What a nanobody needs against an oily patch with an acidic edge

The surface covered here joins a stretch of helix to neighbouring loops. Its middle is oily, and acidic side chains sit around it. It belongs to a DUF6723 family protein from Paraburkholderia tropica, and the binder is a nanobody. Every structure and every verdict on binding below comes from computation; nothing was measured.

Target: MSMRKAQLQAARLNAARGKVRAPTRDDYDVDIHPERIEEGRYYAALRILRTTDGKLIYPFDGCARPGPCTSADEVKEAARSMANELIRADVNDPEA
Starting nanobody: QVQLQESGGGLVQAGGSLRLSCAASGYISRFKIVGWYRQAPGKEREFVAAIHRSGVTLYADSVKGRFTISRDNAKNTVYLQMNSLKPEDTAVYYCAAGNSWAFDNAYWGQGTQVTVSS

Co-folded model of the target and the binder:
Amino acid sequence: MSMRKAQLQAARLNAARGKVRAPTRDDYDVDIHPERIEEGRYYAALRILRTTDGKLIYPFDGCARPGPCTSADEVKEAARSMANELIRADVNDPEA
Amino acid sequence: QVQLQESGGGLVQAGGSLRLSCAASGYISRFKIVGWYRQAPGKEREFVAAIHRSGVTLYADSVKGRFTISRDNAKNTVYLQMNSLKPEDTAVYYCAAGNSWAFDNAYWGQGTQVTVSS
Repeated sequence: MSMRKAQLQAARLNAARGKVRAPTRDDYDVDIHPERIEEGRYYAALRILRTTDGKLIYPFDGCARPGPCTSADEVKEAARSMANELIRADVNDPEA
Repeated sequence: QVQLQESGGGLVQAGGSLRLSCAASGYISRFKIVGWYRQAPGKEREFVAAIHRSGVTLYADSVKGRFTISRDNAKNTVYLQMNSLKPEDTAVYYCAAGNSWAFDNAYWGQGTQVTVSS
């Protein structure tokens, strides 16, 4: 079991026991992977995991992927911007 | 117990606009996220747009740039402004109110029909 996976399991156990503190901006793992659909057309796979309790904030079924953009760097920046907005909202009013 | 009521649906020509409203019987602000799904005949219900009570919005790819979701807490209402409508937007539109972006255990309205003619 990887270090990250073990940490997530512990967080989920603590959440089940009601031992979850309010998240801060530093309590989210953000994974961004650009994907080239065709020349000059990129989307990003964006995943946001809240580490205080192991809850997946993004993606959800039907959600838009960041993009399209004309380069990998551009779509990575779009994905980071989206992640920052979602994290800001969640810090202020966390999902249950 | 919360009831959601959609309104503003109808028949419109392609390229036209409609504004849908979702009114709640209780305070809509008690929900962290309010949004819209749609379902066309023979298709699965699909996400359209949602707004967090902080103001953050998310849209499905098929509607980005054409639809705008907004909230008016004073009127206890969430709106979906639909511009540049296409025949593919024809569906029953459902309002949903819940506490996660996935709308787990959300409350759902009865739906309003939107028909876009070519």

Residues are counted straight along each chain, not by an antibody scheme. In the starting model, the binder's L58 and W101 pack against the target's F60 and L86, while F47 covers F60, G62 and C63. V56 lies on E85 and A89. At the acidic edge, K32 and R53 both form salt bridges with D93, H52 touches A89 and D93, and S100 rests on E95. Each trial changes the best design so far, called the reference.

Q: Trial 1 trims a side chain in CDR2, V56→A. Does the interface tolerate it?
A: No, predicted binding is far weaker, and the starting design stays the reference. V56 packs on the target's E85 and A89; with alanine, the model can't place the binder reliably. Alanine offers less oily surface, which may be the reason.

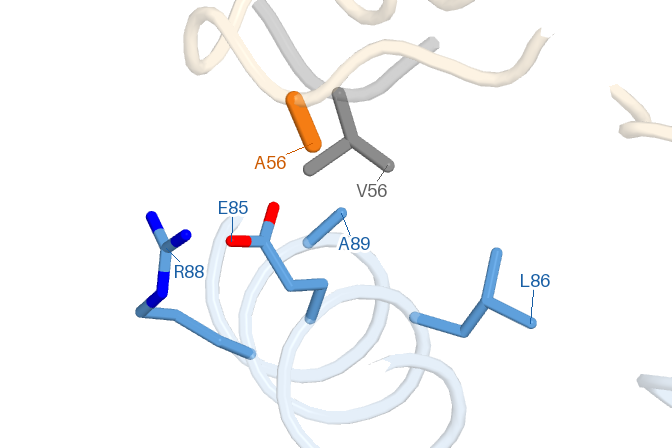
Close-up of V56→A beside the target's E85, L86, R88 and A89, with the old side chain gray, the new one orange and the target blue. In every panel, a dashed line is a polar contact in that particular model; the text counts only contacts that most of the models share.

Q: Trial 2 makes the CDR2 replacement R53→H. What does histidine do here?
A: It brings a large predicted loss, so the reference is unchanged. R53 forms a salt bridge with the target's D93, and no trustworthy placement emerges for H53. Histidine is shorter and mostly uncharged at neutral pH, so it probably answers D93 less well.

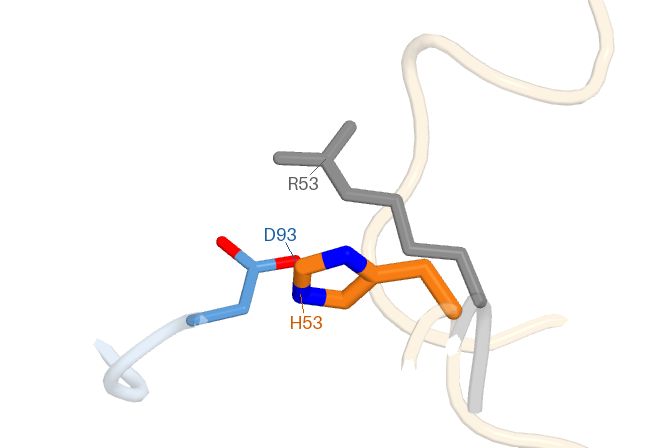
Close-up of R53→H near the target's D93, with the variant laid onto the earlier design's pose.

Q: Trial 3 pairs K32→R in CDR1 with R53→Y in CDR2. How does the pair fare?
A: It ranks worse, and the reference holds. K32 has a salt bridge with the target's D93 and a hydrogen bond to the backbone of P94, while R53 has its own salt bridge with D93. The new complex isn't modelled with confidence. Losing the charge at 53 may matter, but the two replacements can't be separated.

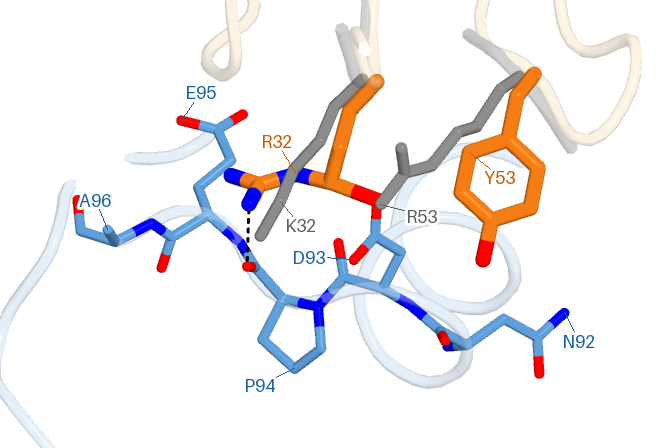
Close-up of K32→R and R53→Y near the target's N92, D93, P94, E95 and A96.

Q: Trial 4 swaps an oily CDR2 side chain for an aromatic one, L58→Y. Is that a fair exchange?
A: Predicted affinity is far lower, and the reference stays put. L58 packs against the target's F60 and L86, whereas the pose with Y58 is too uncertain to read. Tyrosine is bulkier and carries a polar hydroxyl, either of which might suit this oily spot poorly.

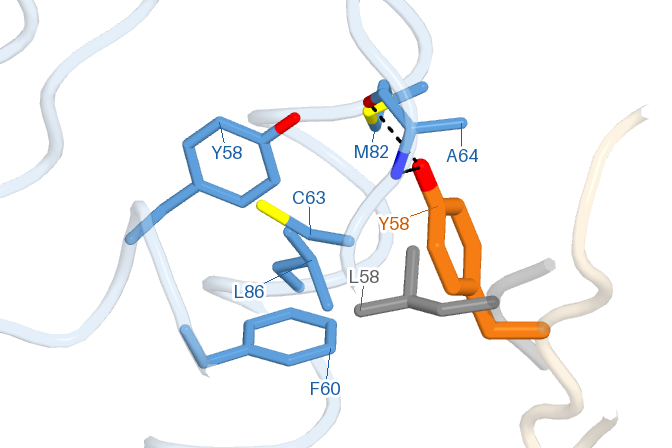
Close-up of L58→Y near the target's Y58, F60, C63, A64, M82 and L86.

Q: Trial 5 puts a long, charged side chain into CDR3, S100→K. Does it help beside an acidic residue?
A: The result is a predicted loss, and the reference survives. S100 packs on the target's E95, so a positive charge looks reasonable on paper. The model, however, finds no dependable placement, and the contacts don't say why. Lysine's greater length is one possible cause.

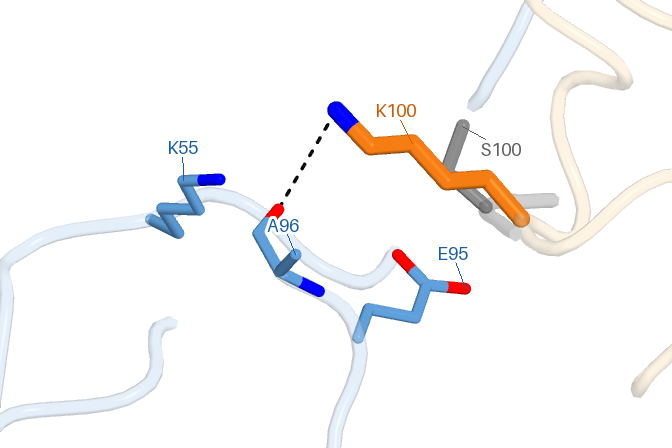
Close-up of S100→K near the target's K55, E95 and A96.

Q: Trial 6 replaces a charged CDR1 residue with a rigid one, K32→P. What follows?
A: Predicted binding is stronger, and this design becomes the reference. Yet contacts disappear: the salt bridge with the target's D93 and the hydrogen bond to P94's backbone both go, leaving P32 packed on D93. The binder's S54 also loses its contact with A89. The contacts don't explain the gain, though R53 still pairs with D93.

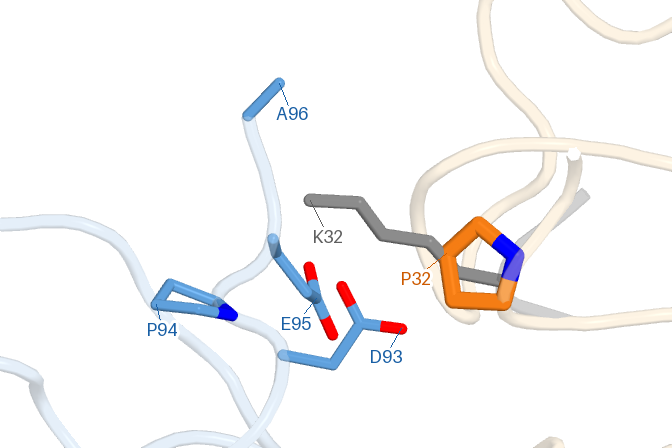
Close-up of K32→P near the target's D93, P94, E95 and A96.

Q: Trial 7 turns to CDR3 with F103→L. Can a residue away from the target matter?
A: It ranks better and is carried forward as the new reference. Neither F103 nor L103 holds a steady target contact. Elsewhere, H52 gains a hydrogen bond to the target's D93, K64's side chain gains one to the backbone of R65, and A102 now packs on F60. These may contribute, which would make the effect indirect.

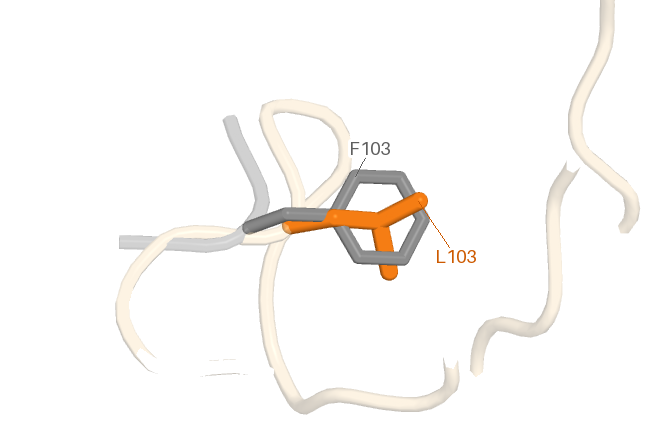
Close-up of F103→L, with no target residue close enough to be drawn.

Q: Trial 8 returns to CDR2 with R53→N. Will a small polar side chain do?
A: Predicted affinity drops sharply, and the reference remains. The arginine's salt bridge with the target's D93 is again at stake, and N53 yields no pose worth trusting. Asparagine is polar but uncharged, so a missing positive charge is a likely reason, as it is for histidine.

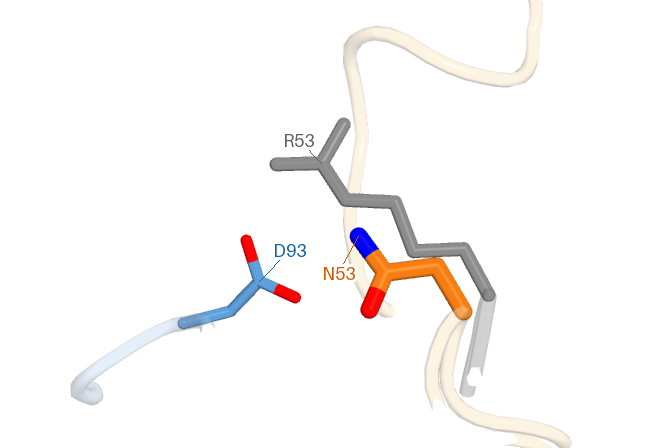
Close-up of R53→N near the target's D93, with the variant laid onto the earlier design's pose.

Q: Trial 9 puts the original lysine back in CDR1, P32→K, now alongside L103. Which residue suits the spot?
A: The lysine ranks worse, so proline stays in the reference. K32 recovers its salt bridge with the target's D93 and its hydrogen bond to P94's backbone. In exchange, H52 loses its hydrogen bond to D93, K64 loses the one to R65's backbone, and A102 leaves F60. Those losses may outweigh what lysine regains.

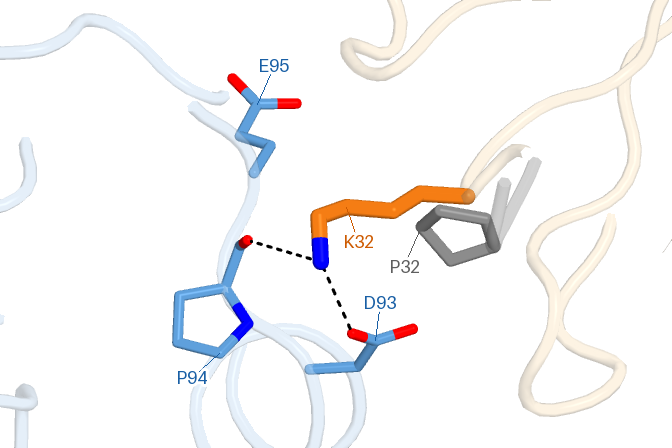
Close-up of P32→K near the target's D93, P94 and E95.

Q: Trial 10 combines V56→L in CDR2 with A102→S in CDR3. Does the pair move the ranking?
A: Hardly: predicted binding is about the same, and the reference is kept. V56 touches only E85 in this reference, while the larger L56 reaches both E85 and L86 of the target. S102 still packs on F60, but K64 loses its hydrogen bond to R65's backbone. Gain and loss may roughly cancel.

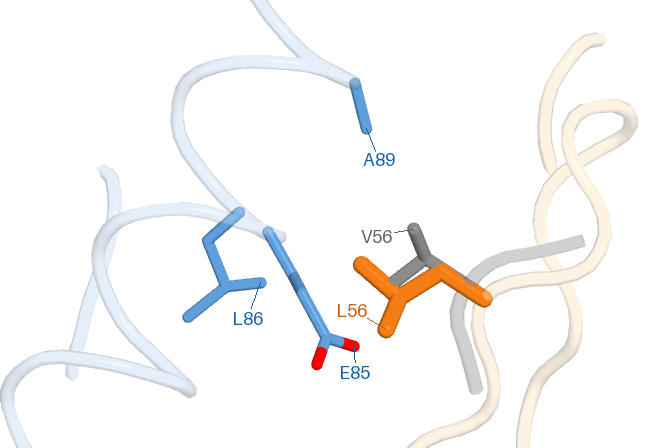
Close-up of V56→L near the target's E85, L86 and A89.

Q: Trial 11 tries a large aromatic in CDR2, H52→W. Is there room?
A: Apparently not, as this is a large predicted loss and the reference stands. H52 packs on the target's A89 and D93 and hydrogen-bonds to D93. With tryptophan, the binder's position becomes unclear. The much bulkier side chain may not fit.

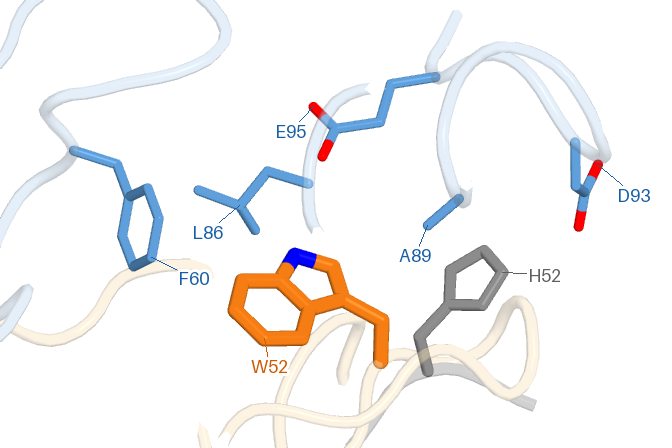
Close-up of H52→W near the target's F60, L86, A89, D93 and E95.

Q: Trial 12 makes two CDR3 replacements, S100→N and A102→S. What changes?
A: Very little, since the design ranks level with the reference, which is retained. N100 still packs on the target's E95 and S102 on F60, although H52 loses its hydrogen bond to D93. Both new side chains are small, which may be why the packing persists.

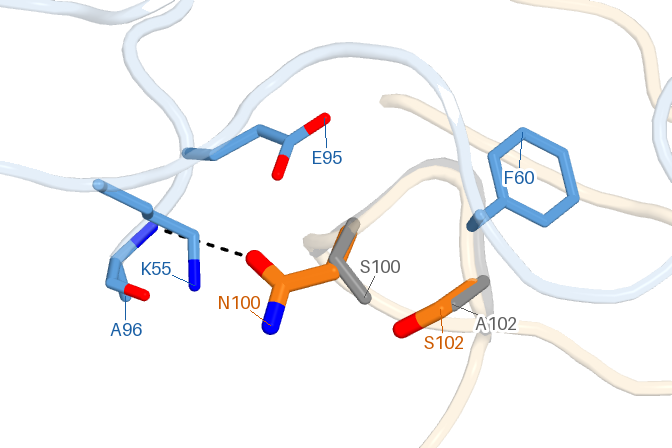
Close-up of S100→N and A102→S near the target's K55, F60, E95 and A96.

Q: Trial 13 joins F31→Y in CDR1 to V56→L in CDR2. How does this pair rank?
A: It gives a predicted gain and becomes the reference. Residue 31 has no steady target contact before or after. L56 adds packing on the target's L86 to that on E85, a plausible oily gain. Still, the two replacements arrive together, so neither can claim the credit.

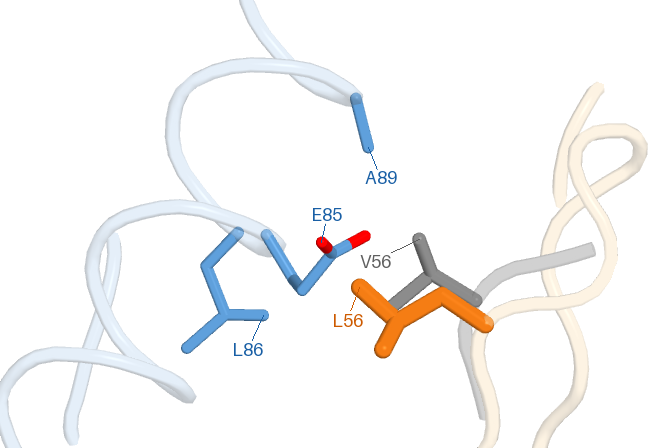
Close-up of V56→L near the target's E85, L86 and A89.

Q: Trial 14 pairs H52→R in CDR2 with A102→S in CDR3. Does more positive charge help near D93?
A: Predicted binding is much weaker, and the reference is untouched. H52 contacts the target's A89 and D93, and A102 packs on F60; neither contact can be confirmed in the new model. Arginine's charge should suit D93, so its size may be the problem, though the pair leaves this open.

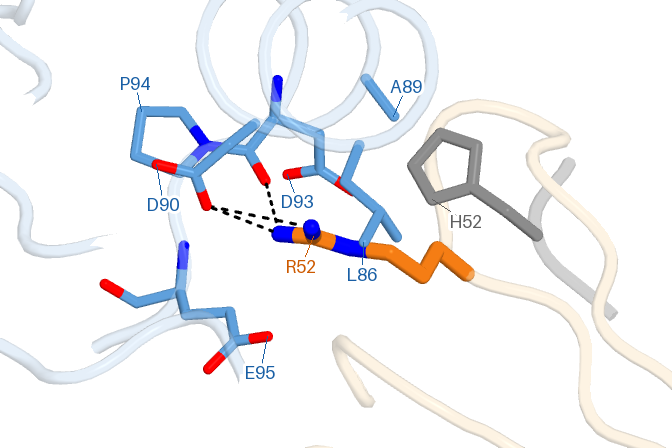
Close-up of H52→R near the target's L86, A89, D90, D93, P94 and E95.

Q: Trial 15 makes the CDR3 replacement N99→D. Does a negative charge fit?
A: The design ranks far worse, leaving the reference in place. N99 only grazes the target's E95, and D99 has no reliable pose. Two negative charges close together would repel, a possible reason, but so slight a contact hardly accounts for so large a loss.

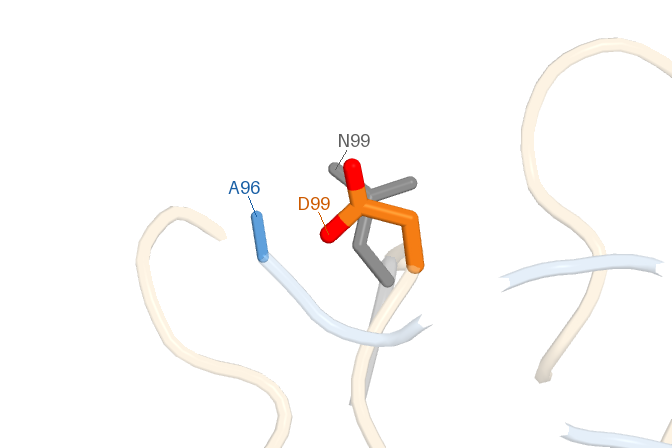
Close-up of N99→D near the target's A96, with the variant laid onto the earlier design's pose.

Q: Trial 16 tests the same CDR3 position with an oily side chain, N99→V. Does removing polarity work?
A: This too is a large predicted loss, and the reference persists. Again a marginal contact with the target's E95 gives way to an unresolved placement. Valine lacks asparagine's polar group, which may matter, but the contacts don't show how.

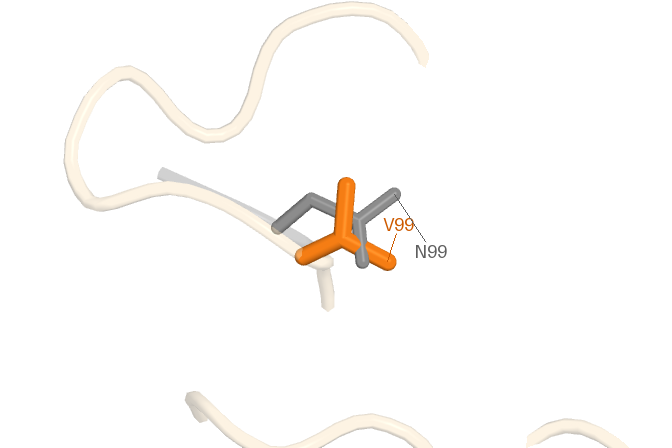
Close-up of N99→V, laid onto the earlier design's pose, with no target residue close enough to be drawn.

Q: Trial 17 places an acid in CDR2, H52→D. How does it behave at this edge?
A: Predicted affinity is lower, and the reference is not replaced. H52's packing on the target's A89 and D93 and its hydrogen bond to D93 vanish; D52 has no steady contact, and the binder settles in a different pose. Repulsion between D52 and D93 is a likely contributor.

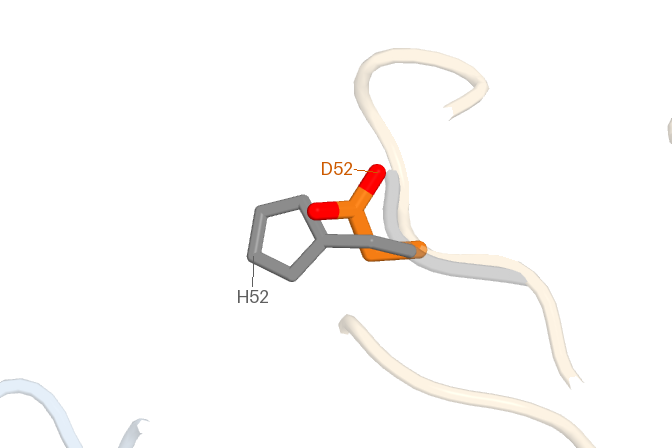
Close-up of H52→D, with the old binder laid onto the new pose and no target residue close enough to be drawn.

The best design is therefore the one from trial 13. It carries F31→Y, K32→P, V56→L and F103→L, and its predicted binding is far stronger than the starting design's.

Final nanobody: QVQLQESGGGLVQAGGSLRLSCAASGYISRYPIVGWYRQAPGKEREFVAAIHRSGLTLYADSVKGRFTISRDNAKNTVYLQMNSLKPEDTAVYYCAAGNSWALDNAYWGQGTQVTVSS

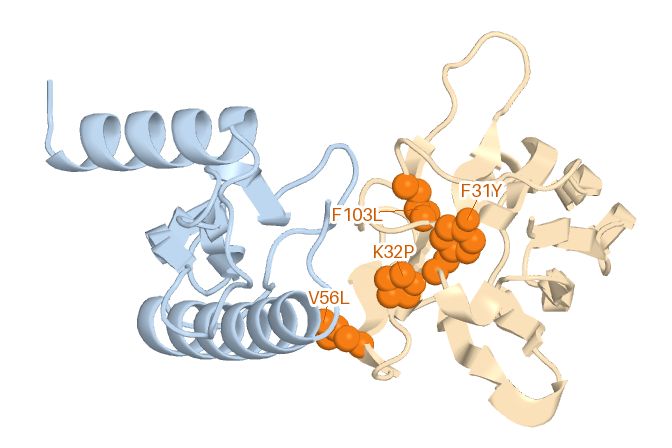
The whole final complex, target pale blue and binder pale orange, with the side chains that differ from the start as orange spheres.

What does this target want from a binder? The predictions favor an oily centre: F47, L58 and W101 around the target's F60 and L86, with leucine kept at 58 rather than tyrosine. At 56, alanine looks too small. Leucine reaches L86 and appears in the best design, but it was only tried alongside other replacements.

At the acidic edge, the predictions favor arginine at 53, paired with D93; histidine and asparagine both fare far worse, and tyrosine fails in a pair. A second positive charge at 32 isn't needed, since proline ranks above lysine in both backgrounds tried. Histidine is best kept at 52, where tryptophan and aspartate lose, as does arginine in a pair.

In CDR3, position 100 seems to suit a small polar residue: serine works, asparagine holds level in a pair, and lysine loses. Asparagine at 99 is worth keeping despite its faint contact. Leucine at 103 is a reminder that a residue off the interface can still shift the prediction.